This target poses a mixed chemical problem. Greasy and aromatic side chains sit on its surface beside lysines and acidic residues, so a binder has to cover the oily patches without leaving a charge buried against them, and it has to put its own charges opposite the right partners. The target is a HEAT repeat domain-containing protein from Deferribacterales; HEAT repeats are pairs of helices that stack side by side into an extended scaffold. The binder is a small protein of 94 residues, which meets the target with a β-strand (around residues 18 to 23) and two helices, called here the first helix (residues 35 to 49 at the interface) and the last helix (residues 80 to 87).

The structures are models, and every verdict on binding rests on computed interface scores, not on experiments.

Target sequence: MDIQSIRASLLNDDETERLYAVEDIITLHADELIPDLIAALKKEESRMVKELMVEGLKLLDVSPQFSSVAKFFESSDAFIRNCAIEIFGSKGEDAVPFLTSVMDHSDKEVRKLILDSLVATGSKYCIPALRAALRDKAPNVQITAVEYLGKINDEESLSDILEIFEASNEPMLRISCIETFTHLARREVVDTVLDILGGVTMDSFYKPSVFRMVAECGTKDHLPFLLRFLNNKNTLFFNEISGSILKIMIRDNIDVLPYEYEKYVINGVKDQNLDSDNRITFMGIAYRLCIKSKEEIFEEFAGENDMNVMLAALDKLAGINRERALKIIERRLKVAEGDLKEELLSLKALIAEQ

Starting binder sequence: MITFTIDGDTVTITINGHTVTVTRDDPDDPLSLDDIKDLFGFLIFEVRHIGHLDPEDRDTLKEIYRFLARQAEAAGDDPDATRYLEFLARLILR

A model of the two together, with the target as the first chain:
Amino acid sequence: MDIQSIRASLLNDDETERLYAVEDIITLHADELIPDLIAALKKEESRMVKELMVEGLKLLDVSPQFSSVAKFFESSDAFIRNCAIEIFGSKGEDAVPFLTSVMDHSDKEVRKLILDSLVATGSKYCIPALRAALRDKAPNVQITAVEYLGKINDEESLSDILEIFEASNEPMLRISCIETFTHLARREVVDTVLDILGGVTMDSFYKPSVFRMVAECGTKDHLPFLLRFLNNKNTLFFNEISGSILKIMIRDNIDVLPYEYEKYVINGVKDQNLDSDNRITFMGIAYRLCIKSKEEIFEEFAGENDMNVMLAALDKLAGINRERALKIIERRLKVAEGDLKEELLSLKALIAEQ
Amino acid sequence: MITFTIDGDTVTITINGHTVTVTRDDPDDPLSLDDIKDLFGFLIFEVRHIGHLDPEDRDTLKEIYRFLARQAEAAGDDPDATRYLEFLARLILR
Repeated sequence: MDIQSIRASLLNDDETERLYAVEDIITLHADELIPDLIAALKKEESRMVKELMVEGLKLLDVSPQFSSVAKFFESSDAFIRNCAIEIFGSKGEDAVPFLTSVMDHSDKEVRKLILDSLVATGSKYCIPALRAALRDKAPNVQITAVEYLGKINDEESLSDILEIFEASNEPMLRISCIETFTHLARREVVDTVLDILGGVTMDSFYKPSVFRMVAECGTKDHLPFLLRFLNNKNTLFFNEISGSILKIMIRDNIDVLPYEYEKYVINGVKDQNLDSDNRITFMGIAYRLCIKSKEEIFEEFAGENDMNVMLAALDKLAGINRERALKIIERRLKVAEGDLKEELLSLKALIAEQ
Repeated sequence: MITFTIDGDTVTITINGHTVTVTRDDPDDPLSLDDIKDLFGFLIFEVRHIGHLDPEDRDTLKEIYRFLARQAEAAGDDPDATRYLEFLARLILR
């Protein structure tokens, strides 16, 4: 097989001839043709040929050509930028020194793609570059570093991430820090985060991330914080707050809430203007509460027209009075058809196995 | 699948199986600034966690973006709302 013939075939007008040329380069391990393959990839329009060229570059020893592959980060074509990430990632730790050496690139979007490539290598030797990127001047690069250090479970960077959270005025960087604290399950930072954000006066932008953090990392001592948001007339984050309360109640074995919130929960179960998922979440809270009317509440909603609400109520009723739940299921099965019948039979079988 | 509906006084958005609803006293009134900011918090949180944003969902998010931009303008051009619009736009176009 002649090298010059393969080189010419990389530019042939016929897609099949270009495919054969790439296959020949791969089969022969023709490292000499790596520069030609890189140039051809940038010009190629066929998806199938592009993908084979990328596979070739992943199989070949492209380390002498890392600087050329890194030029892909500067491309206006998202496919070409992604190719660089895949190629560097396939080289594992061998790519890490080069990728680290080019982190001083002037373009913040290129620096982000270099971090993506470092993580794609799967090497723990990327961690020093990720930690250094916590101090990048561009918030998007900082966000990328925070998120990757969290995903890698780099607990040594926690104090640096907390410093960034305290010092930053960038809401998205702060959110990324909160999400990383949540992922790392760092219970000790919850009160610090709440204090910095202003507790109940915090900007609404942080609310979903904070409610999730409190759900995962909080304790019964955070229930008063969550409950203050439930007295909001128009609470957009109904499900997040209610889910957080339920999670803490289960984790800390809490079966009582202040009376006004018990009433609020029961009214929420009854509110047909709430989405079915919100009503079902409130049923979960009501099930945990130590209230005398609990069985009657779930029996009432076991007759609900909304199938999901009805099934959830029957499930909760079965946890209190199994025999009564089965009796109601049998009654409804006498007239049930289609999906309702199938769901009732499935629930009956599940309850019977308990 | 992302859905966006306005039915009289009620605005409903569903992303990742999570639904939020905001109700106005009068459909002719703009959303309150607090509701606008809460919607931004919800949107940015949910959109960040979508791995692949298909073209149909991208178009729906653009409709939501235009709606919120008009609501923020009607509410008096808060600097934080402007910054949130810019970030949402970047997420939509990624």

In the starting model, binder residues Val20, Val22 and Leu39 cover the target's Leu236, while Ile44, Tyr84 and Phe87 cover its Pro171, Met172 and Phe205. Binder Asp38 pairs with target Lys207. Each candidate below changes the working design, which is the starting binder until an edit is carried forward.

## Leu39Ile

With Leu39Ile in place, predicted binding to the target was weaker than for the working design, so the edit was dropped. Leu39 lies on the binder's first helix, where it rested against the target's Leu236. The model of the edited binder was too uncertain to show where Ile39 goes. Isoleucine is just as greasy and about as large, but it branches closer to the backbone, and that difference in shape may suit this spot less well.

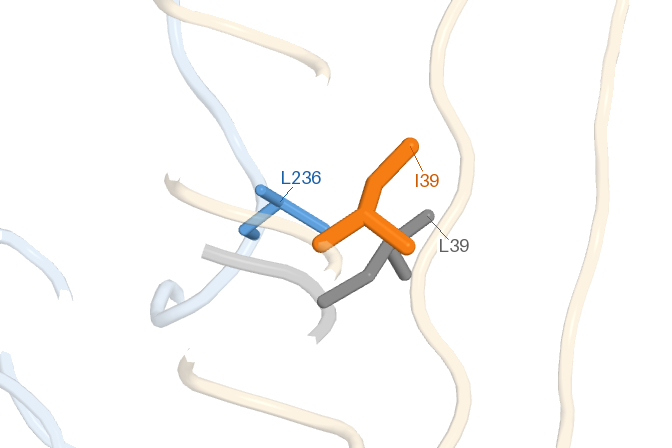
Leu39Ile on the binder, with the old side chain in gray, the new one in orange and the target's Leu236 in blue. The close-ups each come from a single predicted structure, whose polar contacts are dashed; a bond that most other predictions lack is treated as absent in the text.

## Ser32Pro

For the binder, Ser32Pro was predicted to make it bind the target better, and the edit was carried forward. Residue 32 is in a loop ahead of the first helix, and neither serine nor proline there held a steady contact with the target. The one change at the interface was elsewhere: the side chain of binder Arg83 gained a hydrogen bond to the backbone of target Asn169. Proline stiffens a chain, which may have helped the binder hold its shape, but the contacts do not establish this.

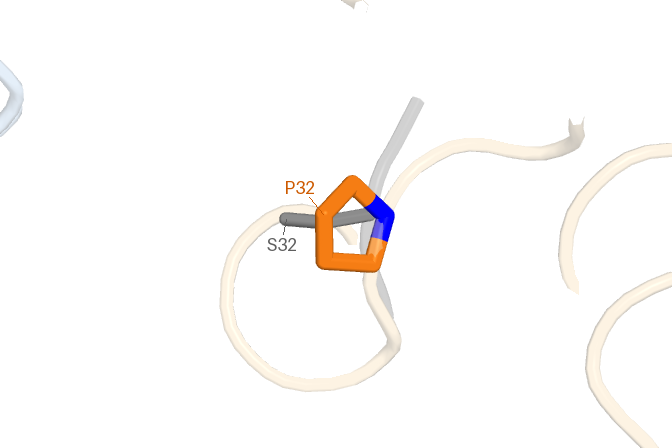
Ser32Pro in the binder's loop, with no target residue close enough to be drawn.

## Phe45Ala and Tyr84Phe

Phe45Ala and Tyr84Phe, made together, were expected to weaken the complex with the target severely, and the working design stayed as it was. Phe45, on the first helix, pressed against the target's Pro208; Tyr84, on the last helix, lay against its Phe205. No reliable placement emerged for either new residue. Alanine gives up most of phenylalanine's bulk, and phenylalanine lacks tyrosine's hydroxyl, so either loss could have contributed. The pair cannot say which mattered more.

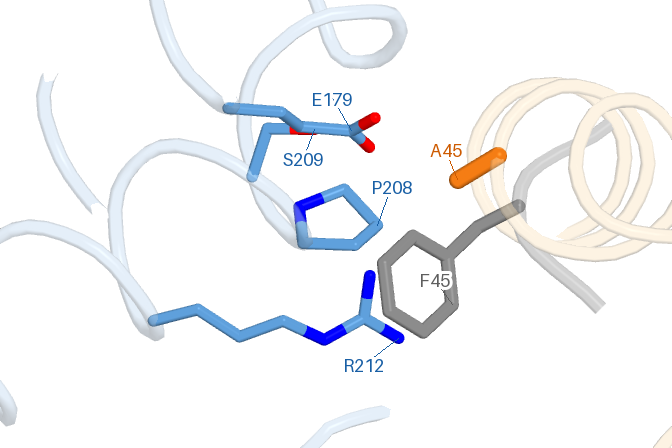
Phe45Ala on the binder, beside the target's Glu179, Pro208, Ser209 and Arg212.

## Ile44Leu and Tyr84Phe

With Ile44Leu and Tyr84Phe in place, predicted binding to the target was far weaker than for the working design, and neither edit was kept. Both original side chains, one on each helix, sat against the target's Phe205. The edited model was again too unsure to trace their replacements. Ile44Leu keeps the size and greasiness and alters only the shape, while Tyr84Phe removes a polar group, but the blame cannot be divided between them.

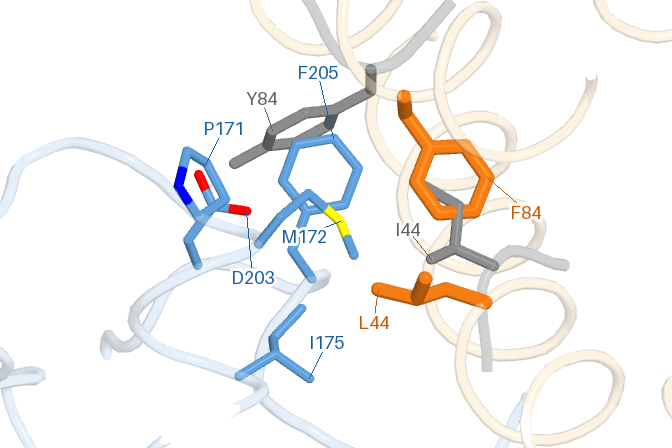
Ile44Leu and Tyr84Phe on the binder, with the target's Pro171, Met172, Ile175, Asp203 and Phe205.

## Tyr84Leu and Phe87Arg

For the binder, Tyr84Leu and Phe87Arg together were predicted to make it bind the target much worse, so both were discarded. Tyr84 had covered the target's Phe205, and Phe87, one turn further along the last helix, had covered its Met172. The contacts of the new residues could not be read with any confidence. Two aromatic rings were lost at once, and a positive charge arrived next to a greasy methionine, which is a plausible source of the trouble.

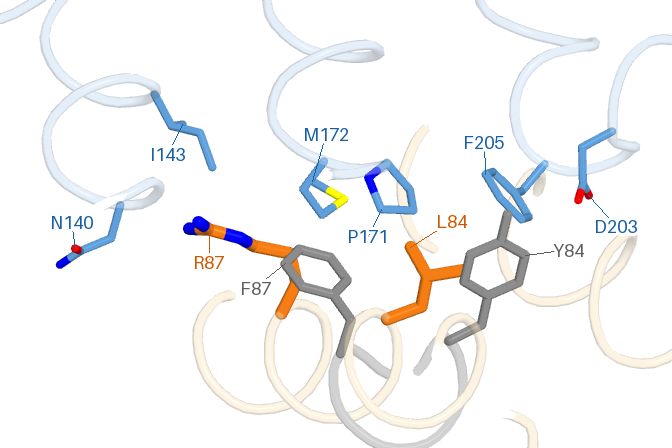
Tyr84Leu and Phe87Arg on the binder, near the target's Asn140, Ile143, Pro171, Met172, Asp203 and Phe205.

## Phe87Arg

Phe87Arg, now on its own, was expected to weaken the complex with the target greatly, and the working design did not change. The position is the same one on the last helix, where Phe87 lay over the target's Met172. Where Arg87 would settle was unclear. With no second edit to share the result, the swap itself is implicated: a charged side chain is probably a poor substitute for an aromatic ring against methionine.

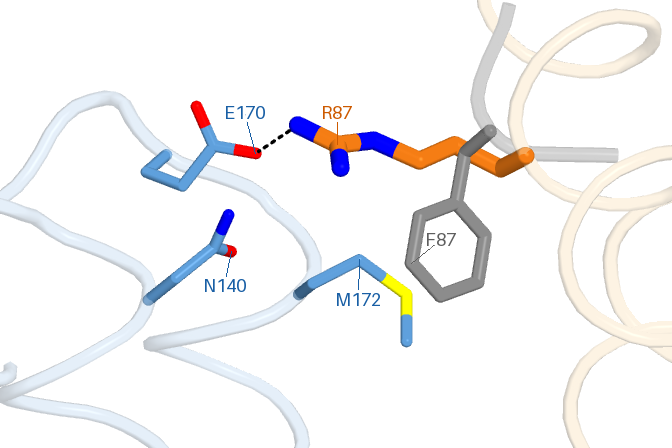
Phe87Arg on the binder, with the target's Asn140, Glu170 and Met172.

## Val20Ile and Phe87Met

With Val20Ile and Phe87Met in place, predicted binding to the target was about the same as for the working design, which was left alone. Ile20, on the strand, still covered the target's Leu236, as Val20 had. Met87 kept the contact with target Met172 and also reached Phe205. Both edits trade one greasy side chain for another, which probably explains why so little changed.

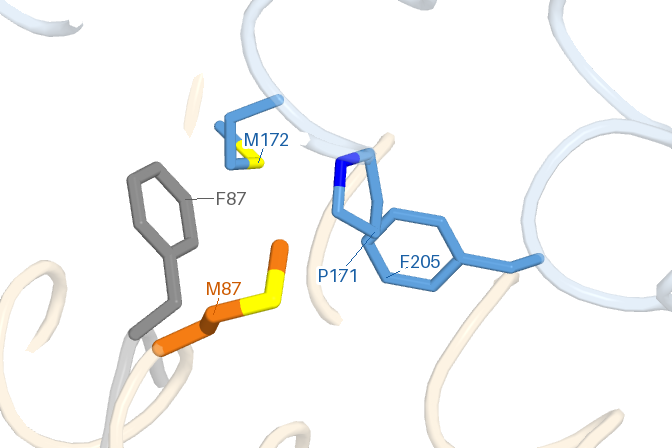
Phe87Met on the binder, with the target's Pro171, Met172 and Phe205.

## Arg83Gln

For the binder, Arg83Gln was predicted to make no real difference to how it binds the target, and the edit was not adopted. Arg83, on the last helix, lay against the target's Pro171 and hydrogen-bonded to the backbone of Asn169. Gln83 kept the proline contact but lost the hydrogen bond. That bond therefore seems to have added little here, perhaps because it was exposed to water.

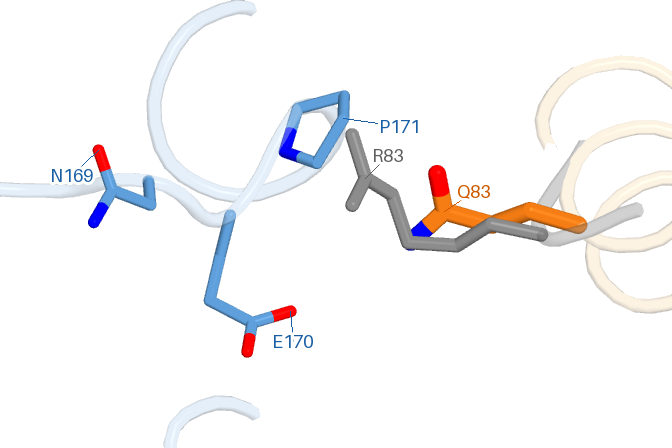
Arg83Gln on the binder, with the target's Asn169, Glu170 and Pro171.

## Phe40Ile and Gly41Ala

Phe40Ile and Gly41Ala were expected to strengthen the complex with the target by a wide margin, and both were carried forward. Residue 40 had no steady contact with the target before or after. Gly41, on the same helix, had only grazed the target's Ser204, Phe205 and Pro208, whereas Ala41 settled against Phe205 and Pro208. Nearby, binder Phe42 gained the target's Phe237, while Arg83 lost its hydrogen bond to the Asn169 backbone. Alanine's methyl group offers a greasy surface that glycine lacks, and alanine also favors a helix, but the edits came together and their shares are unknown.

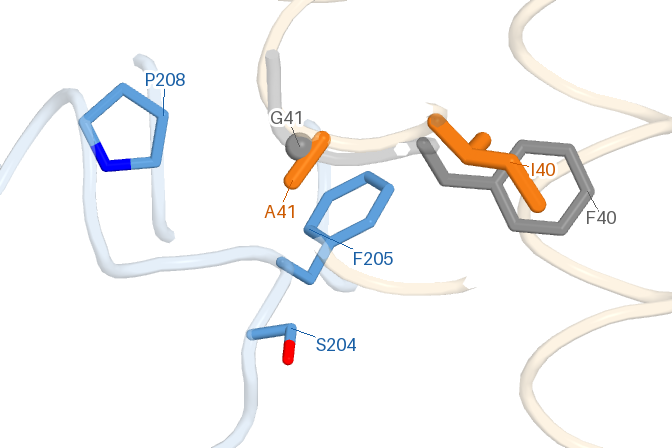
Phe40Ile and Gly41Ala on the binder, with the target's Ser204, Phe205 and Pro208.

## His49Gln and Phe87Arg

With His49Gln and Phe87Arg in place, predicted binding to the target was weaker than for the new working design, so both were dropped. His49 had made only slight contact with the target's Glu179, and Gln49 made none that lasted. Phe87 had covered Pro171, Met172 and Phe205; Arg87 kept the last two but lost the proline. Binder His18 and Thr21 picked up hydrogen bonds to target Asn239 and Thr235, yet Ala41 and Ile44 lost greasy contacts with Pro208 and Met172. The polar gains may not have repaid the lost greasy cover.

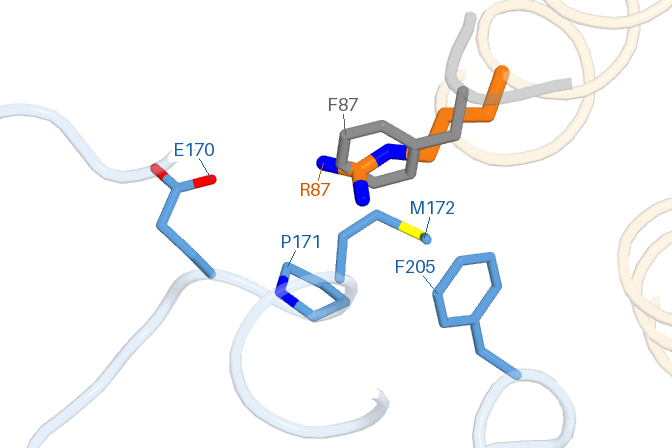
Phe87Arg on the binder, with the target's Glu170, Pro171, Met172 and Phe205.

## Phe42Trp and Phe87Arg

For the binder, Phe42Trp and Phe87Arg together were predicted to make it bind the target far worse, and the working design stood. Trp42, on the first helix, still lay against the target's Phe237, as Phe42 had. Arg87 formed a salt bridge with target Glu170 and kept Pro171 and Phe205, but contact with Met172 disappeared, both from residue 87 and from Ile44. A new salt bridge at the rim probably could not make up for that uncovered methionine. Tryptophan's own effect stays hidden in the pair.

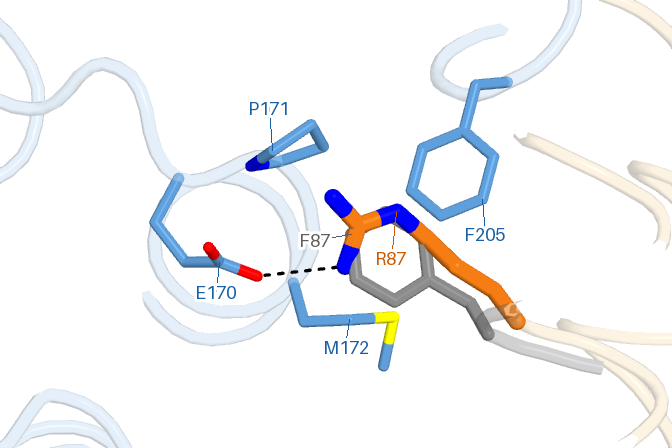
Phe87Arg on the binder, with the target's Glu170, Pro171, Met172 and Phe205, in the candidate that also carries Phe42Trp.

## Asp38His and Glu46Asn

Asp38His and Glu46Asn were expected to weaken the complex with the target, and neither was kept. Asp38, on the first helix, had a salt bridge with target Lys207 and hydrogen bonds to Ser204 and Asn234. His38 held on to Ser204 and Lys207 by hydrogen bonds but lost Asn234 and the salt bridge. Glu46 had sat near the target's Glu240, a clash of like charges that Asn46 removed. Binder Lys37 even gained a salt bridge with target Asp203. The likeliest cost is the negative charge facing Lys207, though the pair does not prove it.

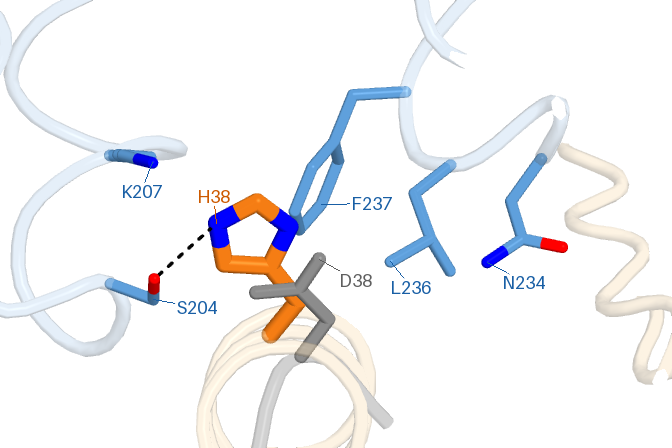
Asp38His on the binder, with the target's Ser204, Lys207, Asn234, Leu236 and Phe237.

## Arg83Glu and Tyr84Lys

With Arg83Glu and Tyr84Lys in place, predicted binding to the target was far weaker than for the working design, which remained unchanged. Glu83 lost the contact Arg83 had made with the target's Pro171. Lys84 stayed against Phe205 and exchanged tyrosine's hydrogen bond with Asp203 for a salt bridge. Elsewhere, Ile44 let go of Met172 and Phe87 let go of Phe205. Glu83 also puts a negative charge on a side of the binder that faces target Glu170 and Asp203, which may have hurt, but the two edits cannot be separated.

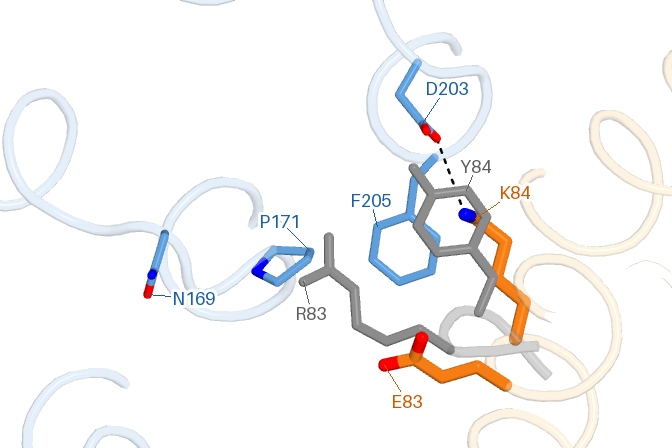
Arg83Glu and Tyr84Lys on the binder, with the target's Asn169, Pro171, Asp203 and Phe205.

## Phe42Tyr and Ile44Trp

For the binder, Phe42Tyr and Ile44Trp together were predicted to make it bind the target better, and both were carried forward. Tyr42 kept the target's Phe237 and added Leu236. Trp44 covered the same Met172 and Phe205 as Ile44, with a larger aromatic surface that may fill the site better. Binder Asp25 and Lys37 gained salt bridges with target Lys233 and Asp203, and His18 gained a hydrogen bond to Asp275. In exchange, Ala41 lost Pro208, and Arg48 lost Met172 and its salt bridge with Glu147. How much each edit contributed is unresolved.

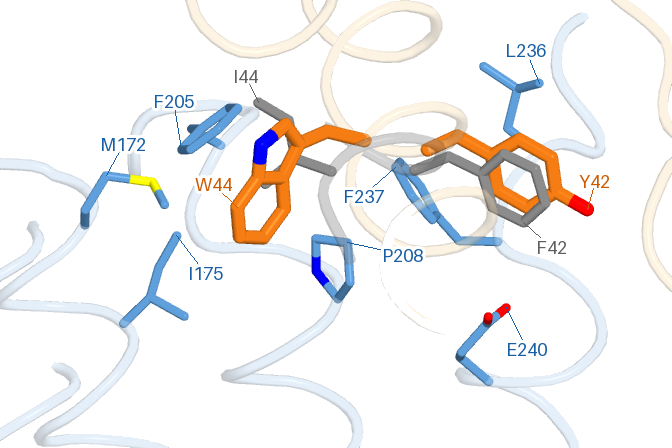
Phe42Tyr and Ile44Trp on the binder, with target residues including Met172, Phe205, Leu236 and Phe237.

## Phe87Arg in the updated design

Phe87Arg, alone once more but now beside Trp44, was expected to weaken the complex with the target greatly, and it was rejected. Phe87 had covered the target's Pro171, Met172 and Phe205. Arg87 kept the proline and Phe205 but lost Met172. Binder Arg83 and Tyr84 also came away from Pro171, and Lys37 lost its salt bridge with Asp203. As before, a charged chain seems unable to replace the ring over methionine.

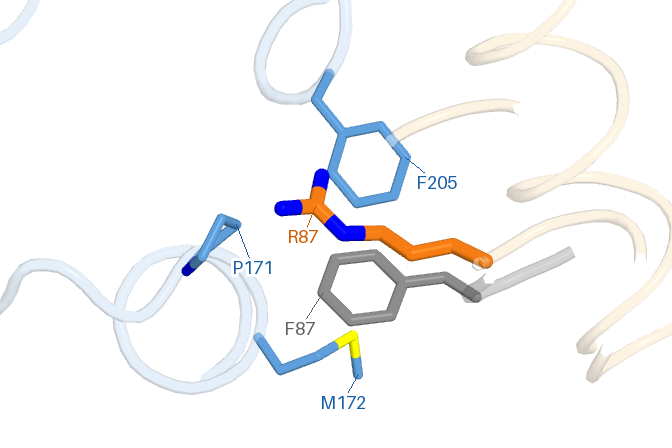
Phe87Arg on the binder, with the target's Pro171, Met172 and Phe205.

## The resulting binder

The overall best is the working design as it now stands, with Ser32Pro, Phe40Ile, Gly41Ala, Phe42Tyr and Ile44Trp. It is predicted to bind far better than the starting binder.

Best binder sequence: MITFTIDGDTVTITINGHTVTVTRDDPDDPLPLDDIKDLIAYLWFEVRHIGHLDPEDRDTLKEIYRFLARQAEAAGDDPDATRYLEFLARLILR

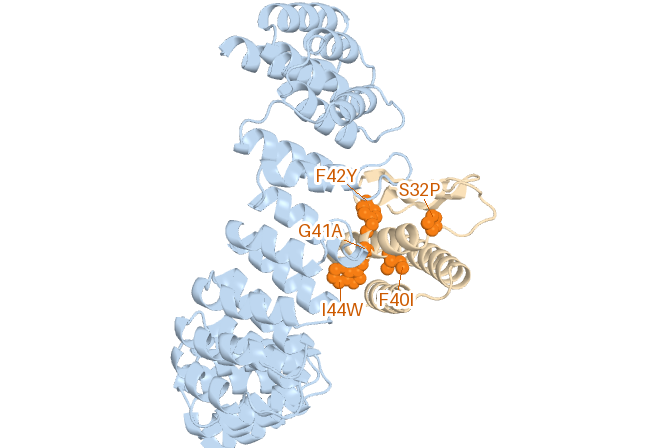
The whole complex, with the target in pale blue, the binder in pale orange and the side chains that differ from the start as orange spheres.

## What this target wants from a binder

The predictions favor a greasy, largely aromatic core. Position 87 is the clearest case: it wants an uncharged, greasy side chain over the target's Met172. Arginine did badly there every time, twice on its own, while methionine, tested alongside Val20Ile, held level. Position 39 favors leucine over isoleucine against Leu236, and position 20 seems to accept either valine or isoleucine.

Tyrosine looks best kept at 84, where it meets both Phe205 and Asp203, and phenylalanine at 45, though their replacements were only tried in pairs. Tryptophan at 44, tyrosine at 42 and alanine at 41 belong to winning pairs, so they are sensible choices whose separate worth is unknown.

Charges matter at the edges. An acid at 38 suits target Lys207, with the caution that its replacement was also paired. At 83, arginine and glutamine looked equal when compared directly, but glutamate is best avoided near the target's acidic residues. Binder Glu46 still sits near target Glu240, and Asp80 near Asp203; the first was changed only alongside Asp38 and the second never, so both remain open questions. Above all, the predictions advise against giving up greasy cover over Met172 to gain a salt bridge at the rim.